# Side-chain swaps in a minibinder for a zinc ribbon domain-containing protein

The target is a zinc ribbon domain-containing protein from Flavobacteriaceae.

Target sequence: MKELYPELIDYIFQYFWKYYSETERKAIDHNFGAVKFGKYPDNTHPKIDEVKKRFLTTDNEVLKLLENGYSEFIKNTAIRIFNEHGNELELNLCPKCEKIARTPKAKQCRFCGNDWH

Starting binder sequence: DEEEEFENELDRLIARVGKKQSKERVMMLRVIVRMQLDTMSEDELRWLIVVFLNPEALERDIKDYKNQ

Here is the predicted structure of the unmutated complex.
């Protein structure tokens, strides 16, 4: 099993959301809600109240996934997806250096500059 | 496909305004938008993107609400 490098971790996390577990999805929601809306008391604004209810959780199973910070959560999630579904992932790899492109649609390597348009 | 066209529009918006944001924040927004496409309306998603990327817009919404 090869160690995932940061750019591949980010790619897997961003583009293979269909493989998130239910708990992982709730952790992503919670982190987003906490980061943007967590400082606002109840009844600050109806839209804030609604998104806090949608995104925030008190479920300890979910919160445990976030206990070491969101960066570690991203890494753990990408590693799990790679370990469980790695052969199924359509990775946009540079045909010259085999490193991951920025996006699934990119046609130029960010590492070696190879262009495969 | 209308859903794919809206997704592409959102990706372009996030990329455009995300140039002045950390990679972590841009990634966070991109993922949340993708996960909520089936559960939030287009207007709700646009509001979410705007207030996430522009805290002054959120503060103005709060101020306007309290002044009613």
């Amino acid at each position: 099993m090869k160690e995932l490098y940061p750019e591949l971790i980010d790619y897997i996390f961003q583009y293979f959301w269909k493989y998130y577990s239910e708990t992982e999805r709730k952790a992503i929601d919670h982190n987003f809600g906490a980061v943007k809306f967590g400082k606002y008391p109840d009844n600050t604004h109806p839209k804030i109240d609604e998104v806090k209810k949608r995104f925030l959780t008190t479920d300890n199973e979910v919160l445990k996934l976030l206990e070491n910070g969101y960066s570690e959560f991203i890494k753990n999630t990408a590693i799990r997806i790679f370990n469980e579904h790695g052969n199924e992932l359509e990775l946009n790899l540079c045909p010259k250096c085999e490193k991951i492109a920025r996006t699934p649609k990119a046609k130029q390597c960010r590492f070696c500059g190879n262009d495969w348009h | 496909d209308e859903e794919e066209e809206f997704e592409n529009e959102l990706d372009r918006l996030i990329a455009r305004v995300g140039k002045k944001q950390s990679k972590e924040r841009v990634m966070m927004l991109r993922v949340i938008v993708r996960m909520q496409l089936d559960t939030m309306s287009e207007d709700e998603l646009r509001w979410l993107i705007v207030v996430f990327l522009n805290p002054e817009a959120l503060e103005r919404d709060i101020k306007d609400y309290k002044n009613q």

Every structure and binding effect described here is a computational prediction, not a measurement.

## 1. K23L

Binder K23, in helix 2, sits near another positive charge, the target's R110. Computationally, the K23L mutant binds comparably to the starting binder.

Leucine removes the like-charge pairing but only grazes target D10, so the repulsion probably costs little. The starting binder remains the parent sequence, the best design so far and the base for the next mutant.

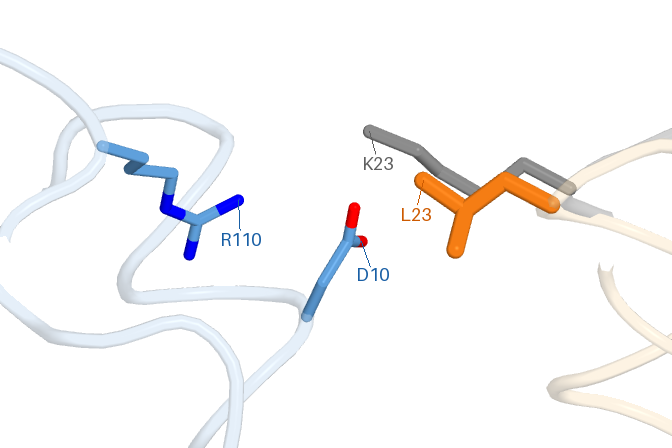
K23L near target D10 and R110, with the old side chain gray, the new one orange and target residues blue. Each close-up shows one of several predicted models, with close polar atoms joined by dashes; the text goes by what most predictions agree on, which may be fewer bonds.

## 2. R30K/L48Q/E59Q

Binder R30 (helix 2) and E59 (helix 4) hydrogen-bond to target Q14 and Y40 respectively, while L48 (helix 3) rests against target F32, F37 and F55. This mutant's predicted affinity is lower than that of the parent sequence, which stays.

K30 has no lasting contact, Q59 keeps its hydrogen bond, and Q48 touches target F32 and V51. A polar amide among aromatic rings is a plausible cause, though the three swaps are not separated here.

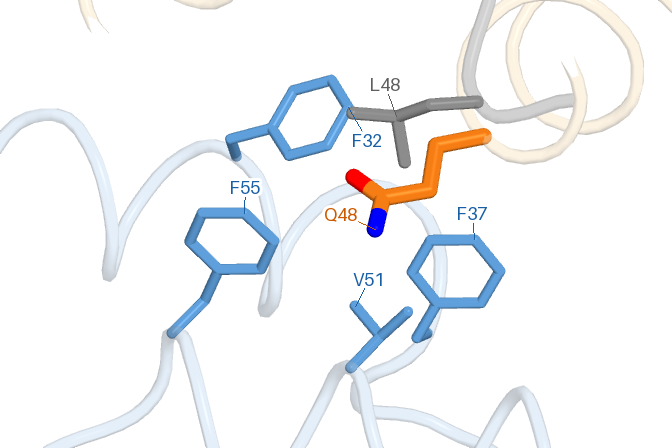
L48Q with target F32, F37, V51 and F55.

## 3. F52P

Binder F52, in helix 3, lies against target F32 and K36. With F52P, modelled binding drops, and the swap is not kept.

Proline touches target K36 and F37 but misses F32, and binder M28, L29 and V51 also lose contacts. Proline lacks both an aromatic ring and a backbone NH, so it may thin the packing and distort the helix.

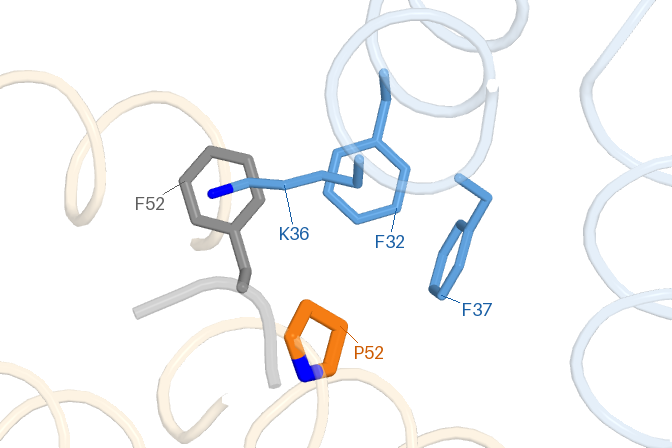
F52P with target F32, K36 and F37.

## 4. I32V

Binder I32, in helix 2, nestles among target I28, F32 and F55. The prediction classes I32V as affinity-enhancing, and this mutant becomes the parent sequence.

Valine, one carbon smaller, keeps both phenylalanines and gives up target I28. It may sit more easily in a tight space, but the contacts alone do not explain the gain.

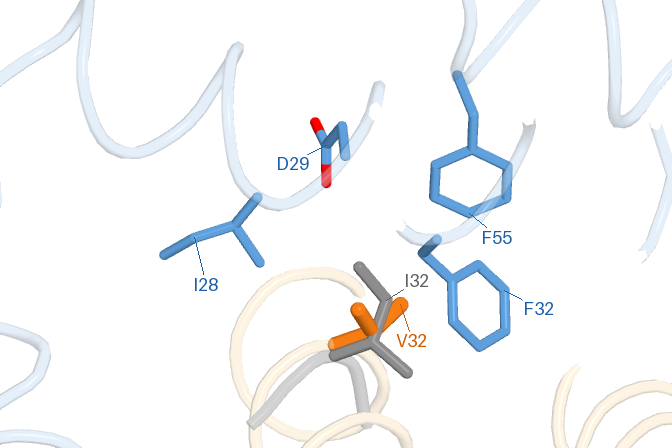
I32V with target I28, D29, F32 and F55.

## 5. V32Y

Tyrosine now replaces that valine, which touches target F32 and F55. The mutant is predicted to bind far more loosely, so V32 stays.

Y32 keeps both partners and reaches target D29, but binder M28, V31 and M40 lose their contacts with target V35, I28 and R54 respectively. The large ring probably wedges the surrounding surfaces apart.

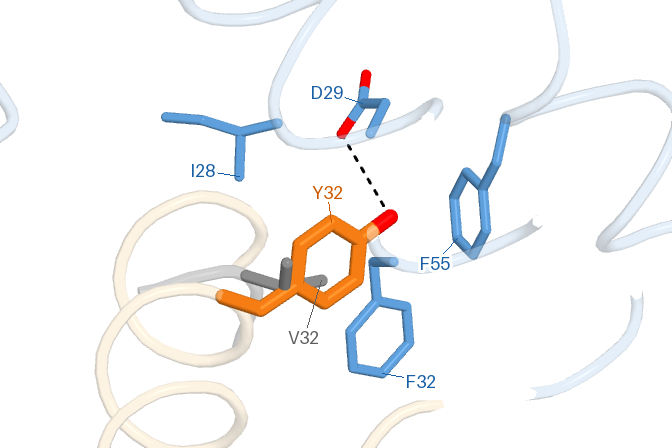
V32Y with target I28, D29, F32 and F55.

## 6. R25M

The binder's R25, in helix 2, lies near the positively charged target K36. The R25M mutant shows essentially unchanged binding in the model and is set aside.

Methionine meets target V35, and binder Q36 gains a hydrogen bond to target R54, while binder V51 loses its backbone bond to target K36. These changes may cancel out.

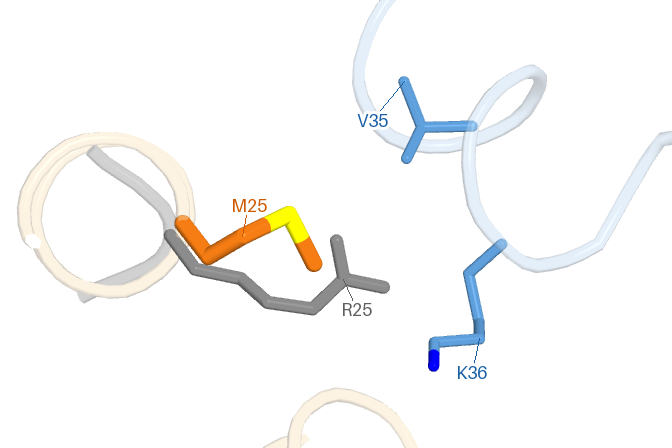
R25M with target V35 and K36.

## 7. V51S

The binder's V51, in helix 3, touches target F37 and hydrogen-bonds through its backbone to target K36. Computationally, the binder carrying V51S compares favorably with the parent sequence.

Serine still touches F37, but the backbone bond is gone, so the contacts offer no clear reason for the improvement. The parent sequence now carries I32V/V51S.

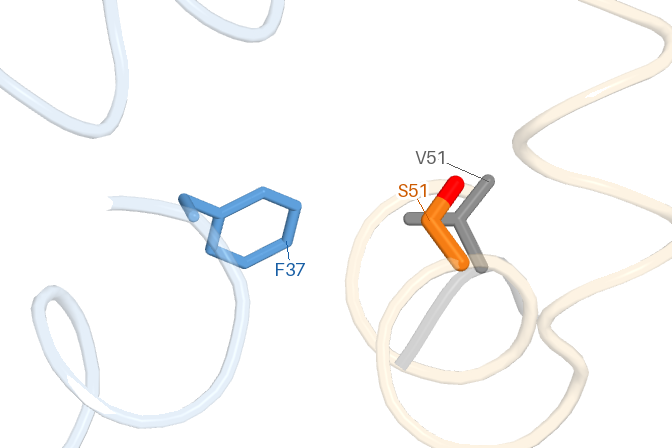
V51S with target F37.

## 8. F52V/L58Y/I62F

Binder F52 contacts target F32, V35 and K36. In helix 4, L58 meets target F37, Y40 and I48, and I62 meets target Y40, T44 and I48. The triple mutant's predicted affinity is far lower, and it is dropped.

V52 loses target V35, Y58 loses target I48, and F62 trades target Y40 and T44 for H45. Binder M28, W47 and E59 also lose contacts, although hydrogen bonds form elsewhere. Disrupted hydrophobic fit likely outweighs those bonds, but no single swap can be blamed.

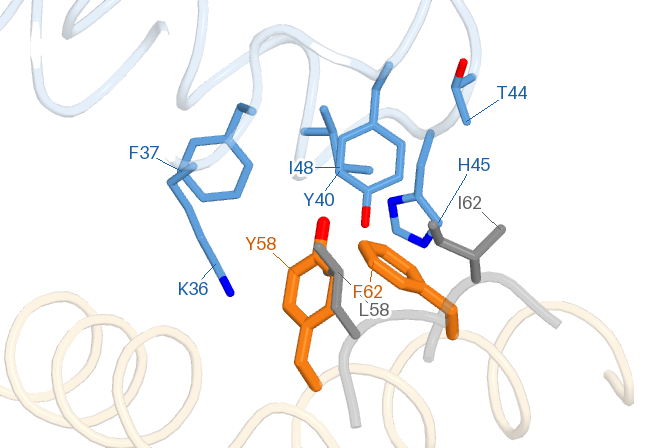
L58Y and I62F with target K36, F37, Y40, T44, H45 and I48.

## 9. F6Y

Binder F6, in helix 1, has no stable contact with the target. With F6Y, modelled binding holds steady.

Tyrosine makes no lasting contact either, so its hydroxyl presumably adds nothing to the interface. The parent sequence keeps F6.

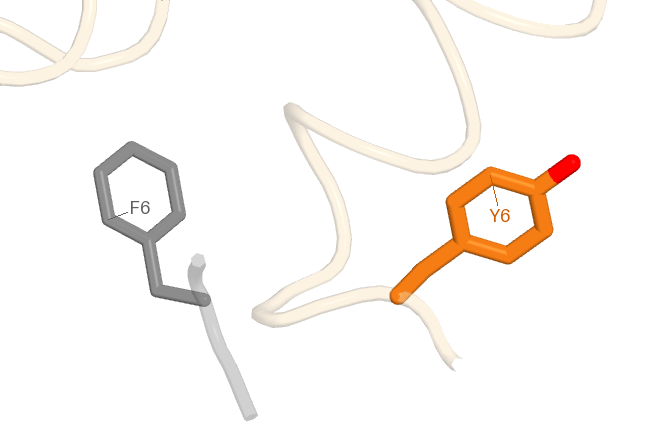
F6Y, with the old binder overlaid on the new pose and no target residue near enough to draw.

## 10. E59I

Binder E59, in helix 4, hydrogen-bonds to target Y40. The prediction classes E59I as affinity-neutral.

Isoleucine gives up that bond and finds no steady partner. The bond therefore seems dispensable, as is common when water can satisfy the same groups. E59 stays.

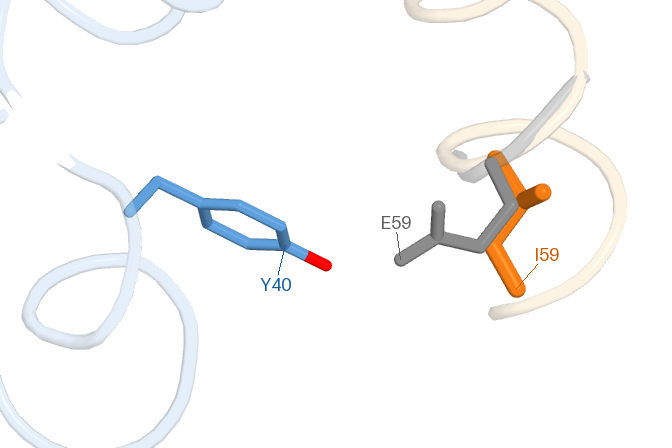
E59I with target Y40.

## 11. E7L/L29M/V32I

Binder E7, in helix 1, has no regular target partner. In helix 2, L29 touches target F32, and V32 touches target F32 and F55. This mutant is predicted to bind more tightly and becomes the parent sequence, retaining V51S.

L7 remains off the interface, M29 keeps target F32, and I32 regains target I28. Binder Q36 gains a hydrogen bond to target D29, while M27 and M28 lose target D10 and F32 respectively.

Note that V32I reverses an earlier favorable swap. Flexible methionine nearby may make room for isoleucine, or the other swaps may simply outweigh its cost; this mutant cannot distinguish the two.

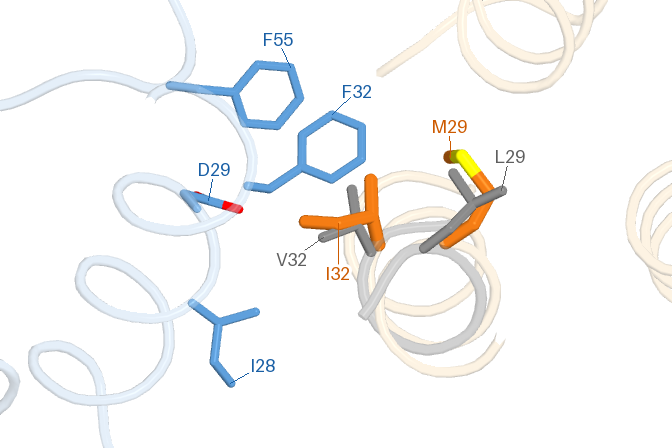
V32I and L29M with target I28, D29, F32 and F55.

## 12. R30V

Binder R30, in helix 2, hydrogen-bonds to target Q14. The R30V mutant shows about the same predicted binding and is not kept.

Valine only brushes Q14, suggesting that this bond also matters little. Together with E59I, this points toward L48Q as the likely liability in mutant 2, although the parent sequences differ.

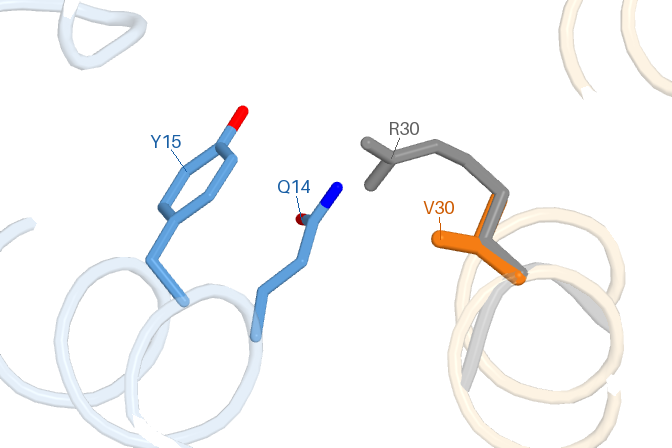
R30V with target Q14 and Y15.

## 13. E56R

Binder E56, in helix 4, makes no persistent target contact. Computationally, E56R binds comparably to the parent sequence, which stays.

Arginine also finds no partner, so the reversed charge is probably too far from the target to matter.

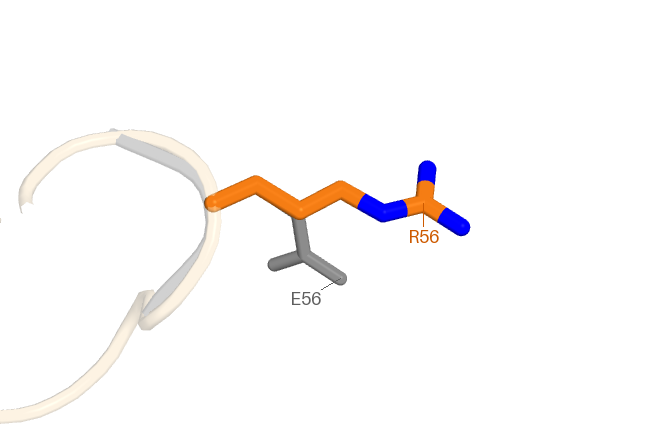
E56R, with no target residue near enough to draw.

## 14. F6Y/L7E/P55D

Binder F6 and L7, in helix 1, lack steady target contacts, and P55, in helix 4, just reaches target K36. The mutant's predicted affinity is similar to that of the parent sequence, and no swap is carried forward.

D55 forms a salt bridge with target K36, E7 grazes target Y15 and K105, and Y6 stays unengaged. Binder V31 and R34 add contacts around target Q14. The cost of stripping water from the charges may offset the bridge. Restoring E7 without an evident penalty also hints that E7L contributes little in mutant 11.

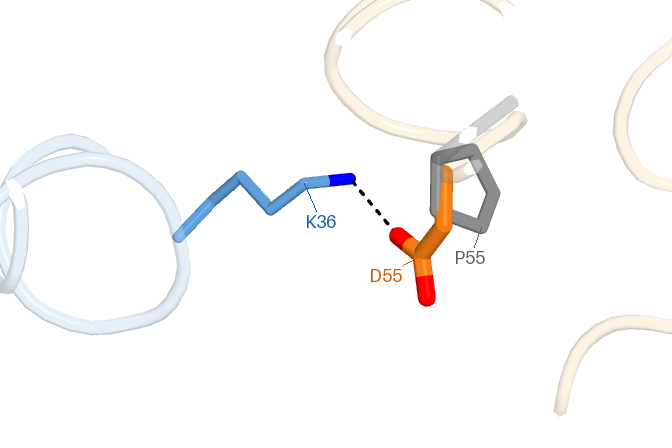
P55D with target K36.

## 15. R34A

Binder R34, in helix 2, leans on target W17. With R34A, binding holds steady in the model, and R34 stays.

Alanine still touches W17, and binder M27 regains target D10. The part of the side chain nearest the backbone may supply all the contact needed here.

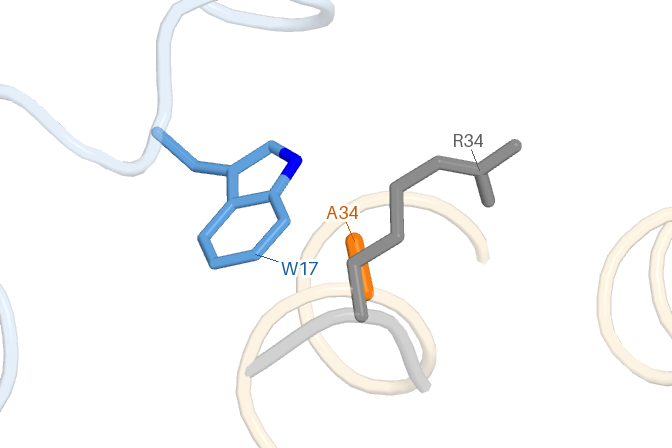
R34A with target W17.

## 16. V31W

Binder V31, in helix 2, fits against target F13, Y20 and I28. The prediction classes V31W as strongly affinity-reducing, and the swap is dropped.

Tryptophan keeps target F13 but exchanges Y20 and I28 for Q14 and W17. Binder M28, I32 and W47 lose target Y70, I28 and F37 respectively. As with V32Y, an oversized ring probably keeps the binder from seating fully.

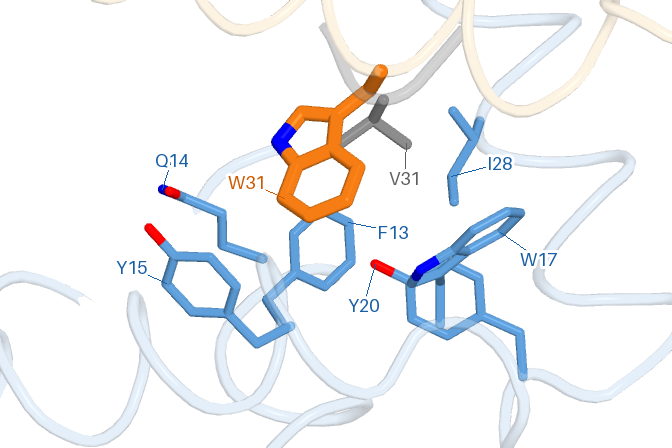
V31W with target F13, Q14, Y15, W17, Y20 and I28.

## The best design and what this target wants

The best design overall is mutant 11, which differs from the start by E7L/L29M/V51S and is predicted to bind far better than the starting binder.

Final binder sequence: DEEEEFLNELDRLIARVGKKQSKERVMMMRVIVRMQLDTMSEDELRWLIVSFLNPEALERDIKDYKNQ

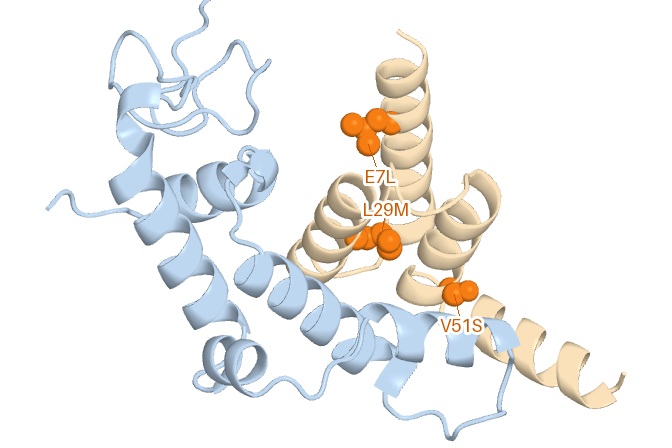
The final complex, with the target pale blue, the binder pale orange and the side chains changed by E7L/L29M/V51S as orange spheres.

The predictions favor a closely fitted, mostly hydrophobic interface. On binder helix 2, they favor compact branched side chains: valine at 31 against target F13, Y20 and I28, and valine or isoleucine at 32 against target F32 and F55. The best design pairs I32 with M29, though methionine is never tested alone.

On helix 3, the favored designs keep L48 and F52 against the aromatic patch around target F32, and serine is preferred to valine at 51. On helix 4, they keep aliphatic L58 and I62 against target Y40 and I48. The evidence for binder positions 48, 58 and 62 comes only from combined swaps.

Modelled binding is largely indifferent to the single swaps tried at binder positions 6, 23, 25, 30, 34, 56 and 59, and the mutant with a salt bridge at 55 gains nothing overall. The predictions disfavor large aromatics at 31 or 32, proline at 52, the combination of a smaller residue at 52 with rings at 58 and 62, and probably a polar residue at 48.